# Nanobody substitutions against a UPF0033 domain protein

The target is a UPF0033 domain-containing protein from Gammaproteobacteria.

Target sequence: MEILDLRNLHCPMPILKTKQALQKMNEGEEITVVTTDPHSEIDFKAFLGKTSNQLMKFWVKDGEYFFIIKKING

Starting nanobody, numbered sequentially like the target: QVQLVESGGGLAKPGGSLRLSCVATGTSIRYALLGWYRQAPGKDRELVAEITSDGTTDYADSVKGRFTISRDDAKNAVYLQMSDLKSEDTAVYYCNILALVYDDDDFDVKEYWGQGTRVTVSS

Predicted structure:
């Protein structure tokens, strides 16, 4: 499982970098993304909702926002 | 509507320099993720360099120390200064812009590509 570290990045960079990473992935692969922007949950859910990709898990720990995303080809 | 105009490619000798330019119209690059990619014959397109809206850069290992990406938001342009060119740098180079675009109370991520500029490095 690969970790994409997007801590200390401001909107819109976390979304743009995540899209970039997902474009390189094969169907069924998962990536873990970590951010510190407090709007990340809303932003990521809105972004992923426009794609076929699936948010597998979301949690918050110590001001950090974690997303496990599964690549699904649409 | 959105157009990317690339220039600066051409023929160079090993050890030489070229400067690639990409000027965007129809969209602002101010909050965009900007990049240069290249594709050599028979190979996959690869990232060469990228630069964030706050100026943070990242480079492919093969070009670190030789290539420099920069942006000029006032001219809506991104550049690639290539120095100490090698034969393995021969490729078509593409400008890439990744941006959020707001449409109808929502946002979308749009990706724009230039048509490419050829760089040939030969002895």
């Amino acid at each position: 499982m690969e970790i994409l570290d997007l801590r200390n990045l401001h909107c819109p960079m976390p979304i743009l970098k995540t899209k970039q990473a997902l474009q390189k992935m094969n169907e069924g692969e998962e990536i873990t993304v970590v951010t510190t922007d407090p709007h990340s949950e809303i932003d990521f859910k809105a972004f992923l909702g426009k794609t076929s990709n699936q948010l597998m898990k979301f949690w918050v720990k110590d001001g950090e926002y974690f997303f496990i995303i599964k690549k699904i080809n649409g | 509507q959105v157009q990317l105009v690339e220039s600066g490619g051409g023929l160079a000798k090993p050890g030489g320099s070229l400067r690639l330019s990409c000027v965007a119209t129809g969209t602002s690059i101010r909050y965009a993720l900007l990049g240069w990619y290249r594709q050599a014959p028979g190979k996959d397109r690869e990232l060469v360099a990228e630069i964030t809206s706050d100026g943070t850069t990242d480079y492919a290992d093969s070009v670190k120390g030789r290539f420099t990406i920069s942006r000029d938001d006032a001219k809506n342009a991104v550049y690639l200064q290539m120095s100490d060119l090698k034969s393995e740098d021969t490729a078509v180079y593409y400008c890439n812009i990744l941006a959020l675009v707001y449409d109808d109370d929502d946002f979308d991520v749009k990706e724009y590509w230039g048509q490419g500029t050829r760089v040939t490095v030969s002895s």

All structures here, and all verdicts on whether binding rises, falls or holds, are computed rather than measured.

## CDR2 beside the target's Met13

The binder's Thr52 packs against the target's Met13. Does T52K help or hurt binding?

It is predicted to hurt, and the mutant has no reliable docked structure. A long, positive lysine may sit poorly beside the hydrophobic methionine and the target's Lys17.

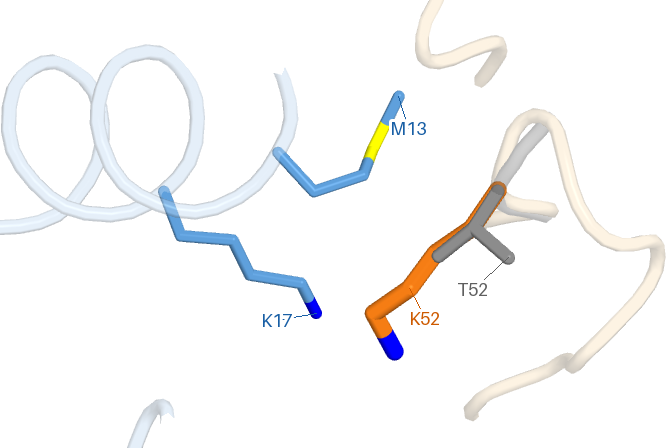
T52K overlaid on the parent's pose near Met13 and Lys17, with the old side chain gray, the new one orange and target residues blue. Dashes in these pictures mark polar contacts in a single prediction; the text counts only contacts that most of the models share.

The binder's neighboring Ser53 only grazes Met13. Would S53F mature affinity?

No, predicted affinity erodes, and the binding mode becomes uncertain. There may be too little room for an aromatic ring.

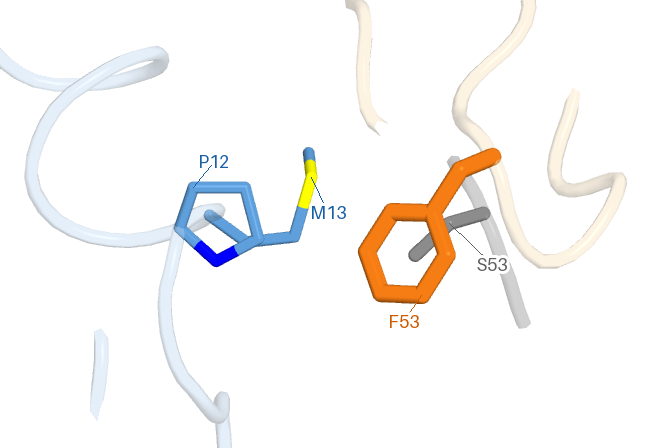
S53F beside the target's Pro12 and Met13.

## The CDR3 loop

The binder's Asp108 makes only glancing contact with the target's Lys50. Does D108M leave affinity intact?

Yes, predicted affinity is about the same, so the parent sequence is kept. Methionine finds no stable partner, and the binder's Phe107 loses its backbone hydrogen bond to Lys50. The aspartate's charge seems to contribute little.

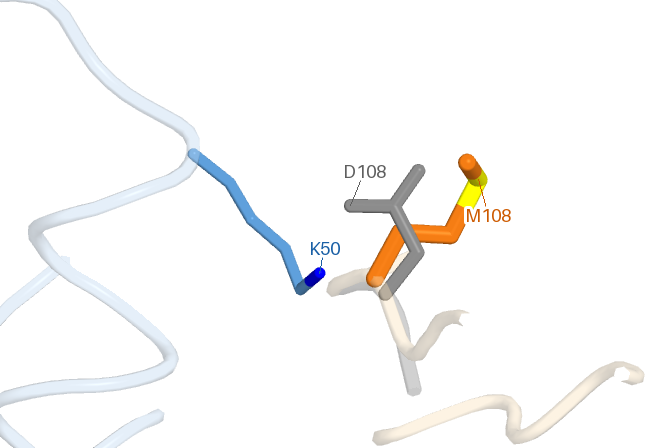
D108M near the target's Lys50.

The binder's Leu100 rests on the target's Pro12 and Leu16. A colleague thinks the L100A mutant binds more poorly than the parent sequence. Is that so?

No, modelled binding is comparable, and leucine stays. Alanine still reaches Pro12, though the Leu16 contact and Phe107's backbone hydrogen bond disappear. A large side chain appears unnecessary here.

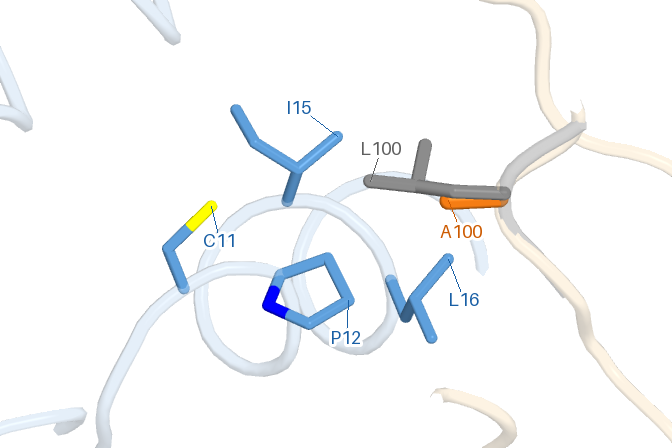
L100A with the target's Cys11, Pro12, Ile15 and Leu16.

The binder's Phe107 lies against the target's Ala46 and Phe47, and its backbone hydrogen-bonds to Lys50. Is F107L positive, negative or null for affinity?

Most likely null, by prediction, and it is not adopted. Leucine gives up those interactions and merely brushes Lys50. The contacts do not explain why this costs so little.

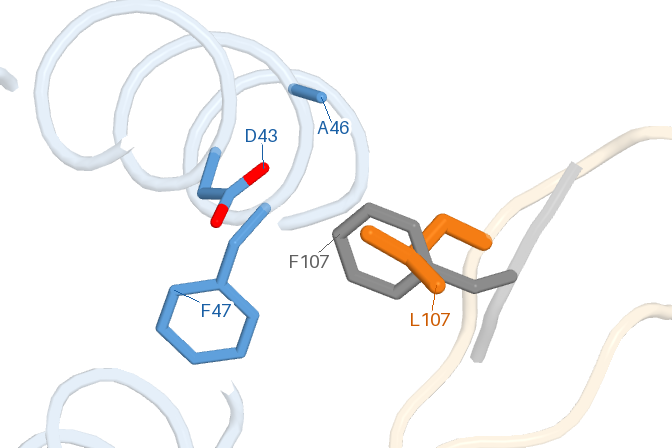
F107L with the target's Asp43, Ala46 and Phe47.

The binder's Leu98 packs against Leu16 and Gln20 on a target helix. Does L98V help or hurt?

It is expected to hurt, and no convincing complex emerges. Valine is also hydrophobic, but it is shorter and branches next to the backbone, so it probably cannot fill the same space.

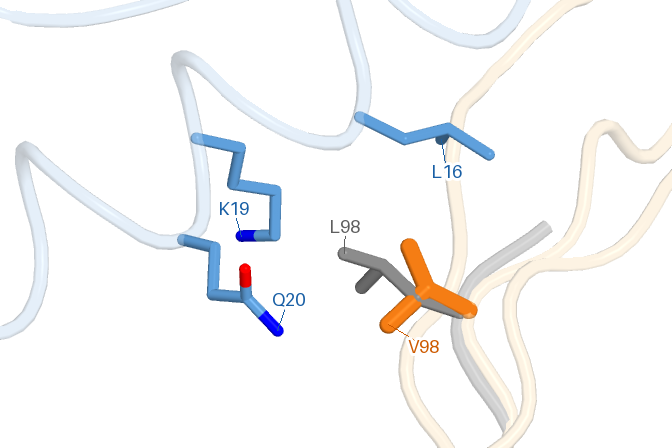
L98V overlaid on the parent's pose beside the target's Leu16, Lys19 and Gln20.

## CDR1 facing Pro12, Met13 and Leu16

The binder's Leu33 touches the target's Met13 and Leu16. Would L33M count as affinity maturation?

No, computed affinity falls, and the mutant cannot be placed with confidence. Methionine is similarly nonpolar but unbranched and more flexible, which suggests that leucine's shape matters.

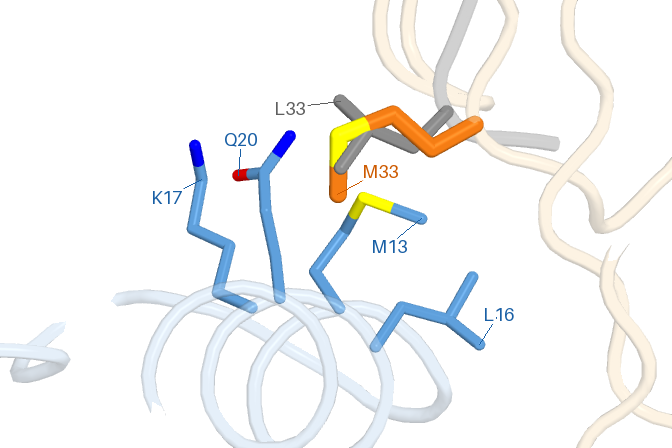
L33M among the target's Met13, Leu16, Lys17 and Gln20.

Does affinity survive L33R, which replaces that same leucine against Met13 and Leu16?

No, predicted affinity drops, again without a dependable pose. Arginine would bring a long, charged side chain to a hydrophobic patch, with the target's positive Lys17 close by.

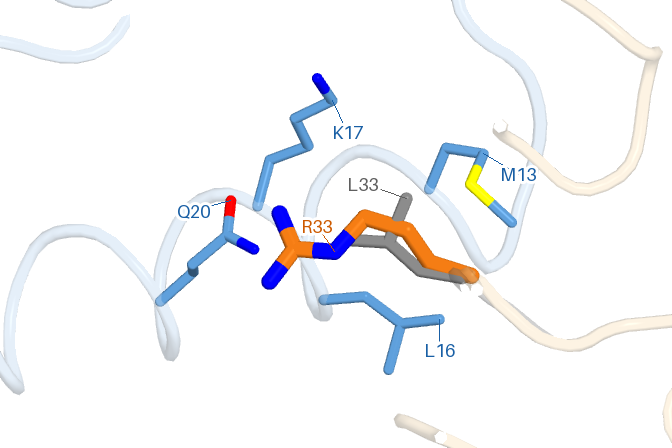
L33R overlaid on the parent's pose near the target's Met13, Leu16, Lys17 and Gln20.

The binder's Tyr31 leans on the target's Pro12. Is a colleague justified in expecting Y31G to weaken binding?

No, binding is predicted to be similar, and the parent sequence stands. Glycine only skims Pro12, Met13 and Leu16, so the tyrosine ring is apparently dispensable.

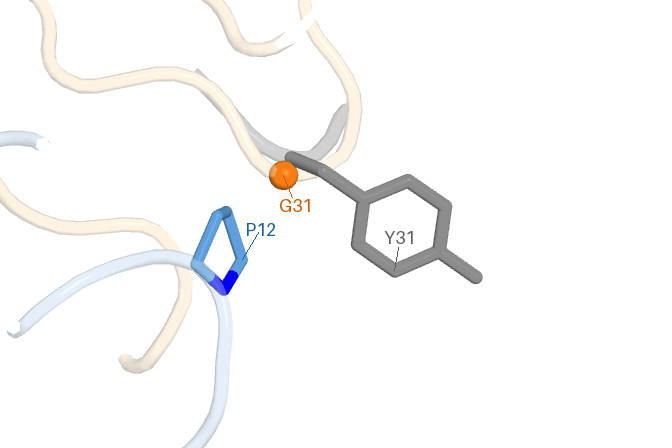
Y31G beside the target's Pro12.

## CDR3 along the target's Leu16 helix

The binder's Val109 nestles against the target's Leu16, Lys19 and Phe47. Should V109I be rated positive, negative or null?

Positive, according to the prediction, and this mutant becomes the parent sequence. Isoleucine keeps those contacts and also reaches the target's Ile15. Its extra carbon probably fills hydrophobic space while preserving valine's branching.

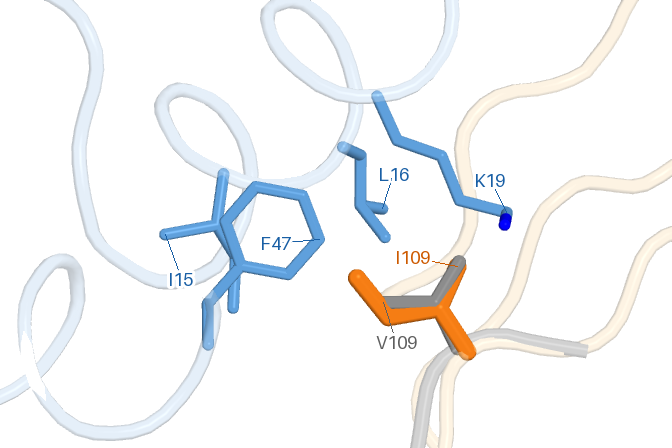
V109I among the target's Ile15, Leu16, Lys19 and Phe47.

The binder's Leu98 now packs on the target's Leu16, Lys19 and Gln20. Does L98T help or hurt?

It hurts modelled binding. Threonine still touches Leu16 and hydrogen-bonds to Gln20, but loses Lys19. Elsewhere, the binder's Leu33 picks up Leu16 and its Glu111 hydrogen-bonds to the target's Gln23. As with valine, the shorter side chain probably packs less well, and the new bonds seem not to compensate.

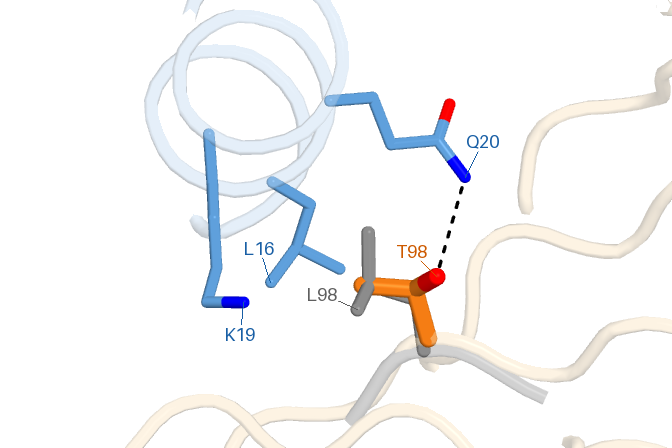
L98T beside the target's Leu16, Lys19 and Gln20.

In the current parent sequence, Leu100 contacts the target's Pro12 and Ile15. Is L100Y an affinity-maturing substitution?

No, it lowers predicted affinity. Tyrosine touches the same residues, but the binder's Phe107 loses its backbone bond to Lys50, and Ile109 comes away from Ile15. Alanine was tolerated despite losing that same bond, so the likelier problem is bulk displacing the loop.

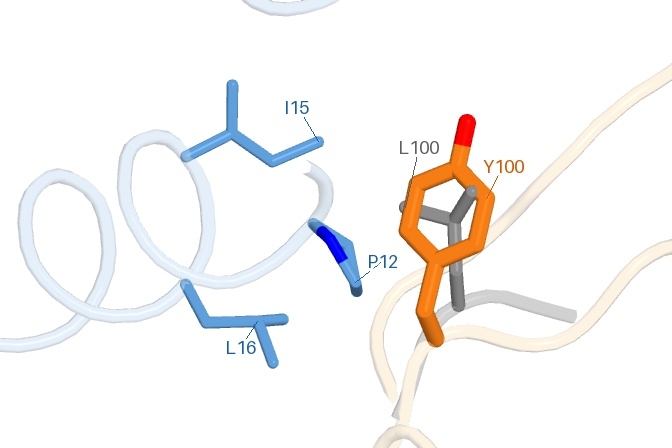
L100Y with the target's Pro12, Ile15 and Leu16.

Does L98Y, replacing the binder leucine that meets Leu16, Lys19 and Gln20, preserve affinity?

No, predicted affinity drops sharply, and no trustworthy pose remains. The ring probably crowds the target helix. With smaller and larger residues both faring worse, this site appears closely matched to leucine.

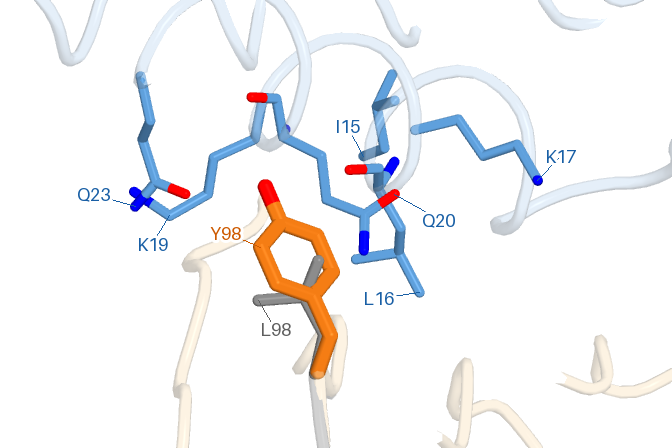
L98Y overlaid on the parent's pose among the target's Ile15, Leu16, Lys17, Lys19, Gln20 and Gln23.

## CDR2 and CDR1 around the start of that helix

The binder's Asp54, in CDR2, lightly touches the target's Asn8, Leu9 and His10. A colleague suspects that D54S binds more poorly. Do the predictions agree?

Yes, they side with the colleague. Serine holds no lasting contact, although the binder's Phe107 gains one with Ile15. The aspartate might steady its own loop, but such faint contacts leave the result unexplained.

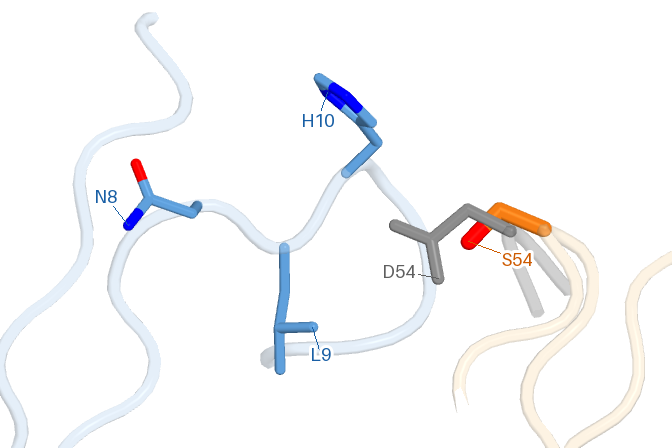
D54S near the target's Asn8, Leu9 and His10.

The binder's Leu33 sits against the target's Met13 and Gln20 in this parent sequence. Is L33N positive, negative or null?

Strongly negative in the prediction, with no credible docking. Asparagine resembles leucine in outline but is polar. Together with the methionine and arginine mutants, this suggests a need for both leucine's shape and its hydrophobicity.

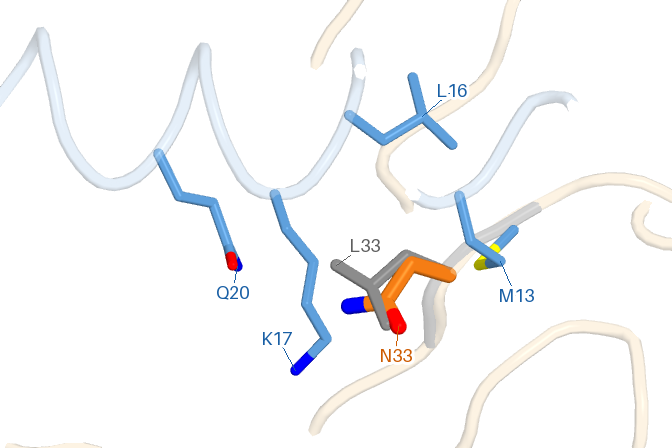
L33N among the target's Met13, Leu16, Lys17 and Gln20.

## Around the target's Lys50 and Lys17

The binder's Phe107 packs against the target's Ala46, Phe47 and Lys50, with a backbone hydrogen bond to that lysine. Does F107W help or hurt?

It is predicted to help, and joins V109I in the parent sequence. Tryptophan retains all these interactions and extends to Ile15. Its larger ring plausibly bridges more of the hydrophobic surface. Since leucine was tolerated, a ring seems optional, though a broad one is rewarded.

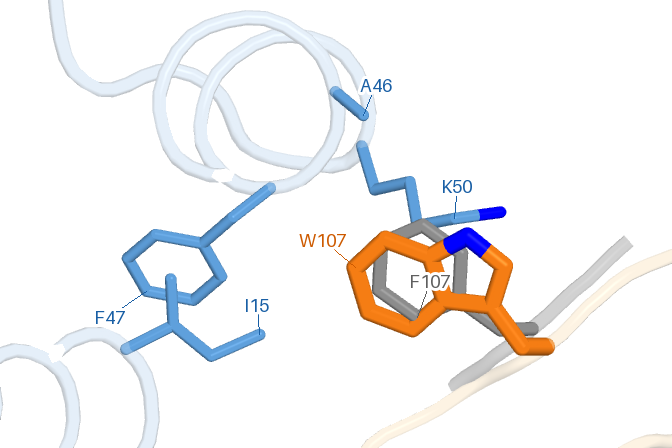
F107W with the target's Ile15, Ala46, Phe47 and Lys50.

The binder's Glu50, in CDR2, forms a salt bridge with the target's Lys17. Would E50S mature affinity?

Yes, predicted affinity rises, and the substitution is kept. Serine hydrogen-bonds to Lys17 instead. The binder's Leu33 gains contact with Leu16, framework Leu47 with Gln20, and Glu111 bonds to Gln23, while Tyr31 leaves Pro12. The smaller side chain may let the surfaces settle together and avoid the cost of stripping water from a charge.

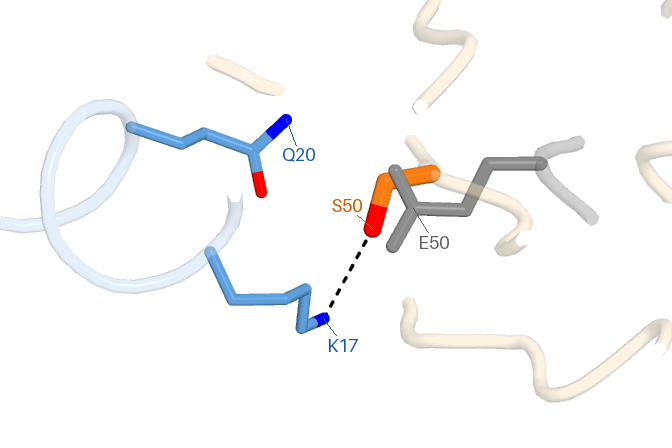
E50S beside the target's Lys17 and Gln20.

## The whole interface

The best design combines V109I, F107W and E50S. It is predicted to bind far better than the starting nanobody, with moderate confidence in the modelled interface.

Final sequence: QVQLVESGGGLAKPGGSLRLSCVATGTSIRYALLGWYRQAPGKDRELVASITSDGTTDYADSVKGRFTISRDDAKNAVYLQMSDLKSEDTAVYYCNILALVYDDDDWDIKEYWGQGTRVTVSS

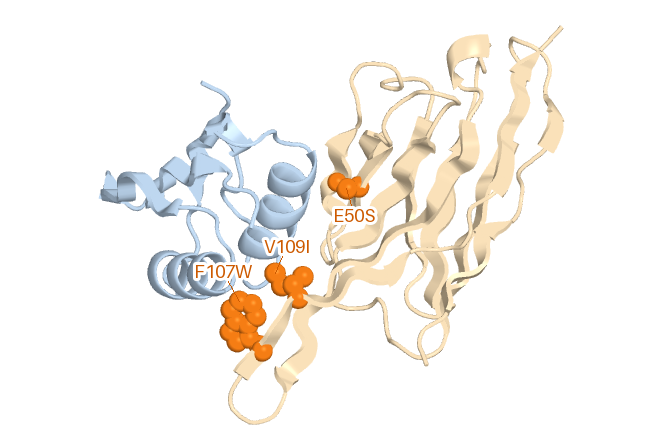
The final complex, with the target pale blue, the binder pale orange and the substituted side chains as orange spheres.

The predictions favor hydrophobic coverage of the target's Met13, Ile15, Leu16, Ala46 and Phe47. On the binder, that means leucine at 33 and 98, isoleucine at 109 and tryptophan at 107, with threonine retained at 52. Position 100 accepts leucine or alanine, while Tyr31 and Asp108 appear to matter little.

Polar partners complete the modelled interface. The target's Lys17 takes a hydrogen bond from the binder's Ser50, preferred over glutamate, and a salt bridge from Asp58. The target's Lys50 pairs with the binder's Asp106 and the Trp107 backbone, and its Gln23 with Glu111.

The predictions discourage positive charge at binder positions 33 and 52, aromatic bulk at 53, 98 and 100, and serine in place of Asp54. Above all, they favor leaving Leu33 and Leu98 alone, since even conservative replacements fare worse.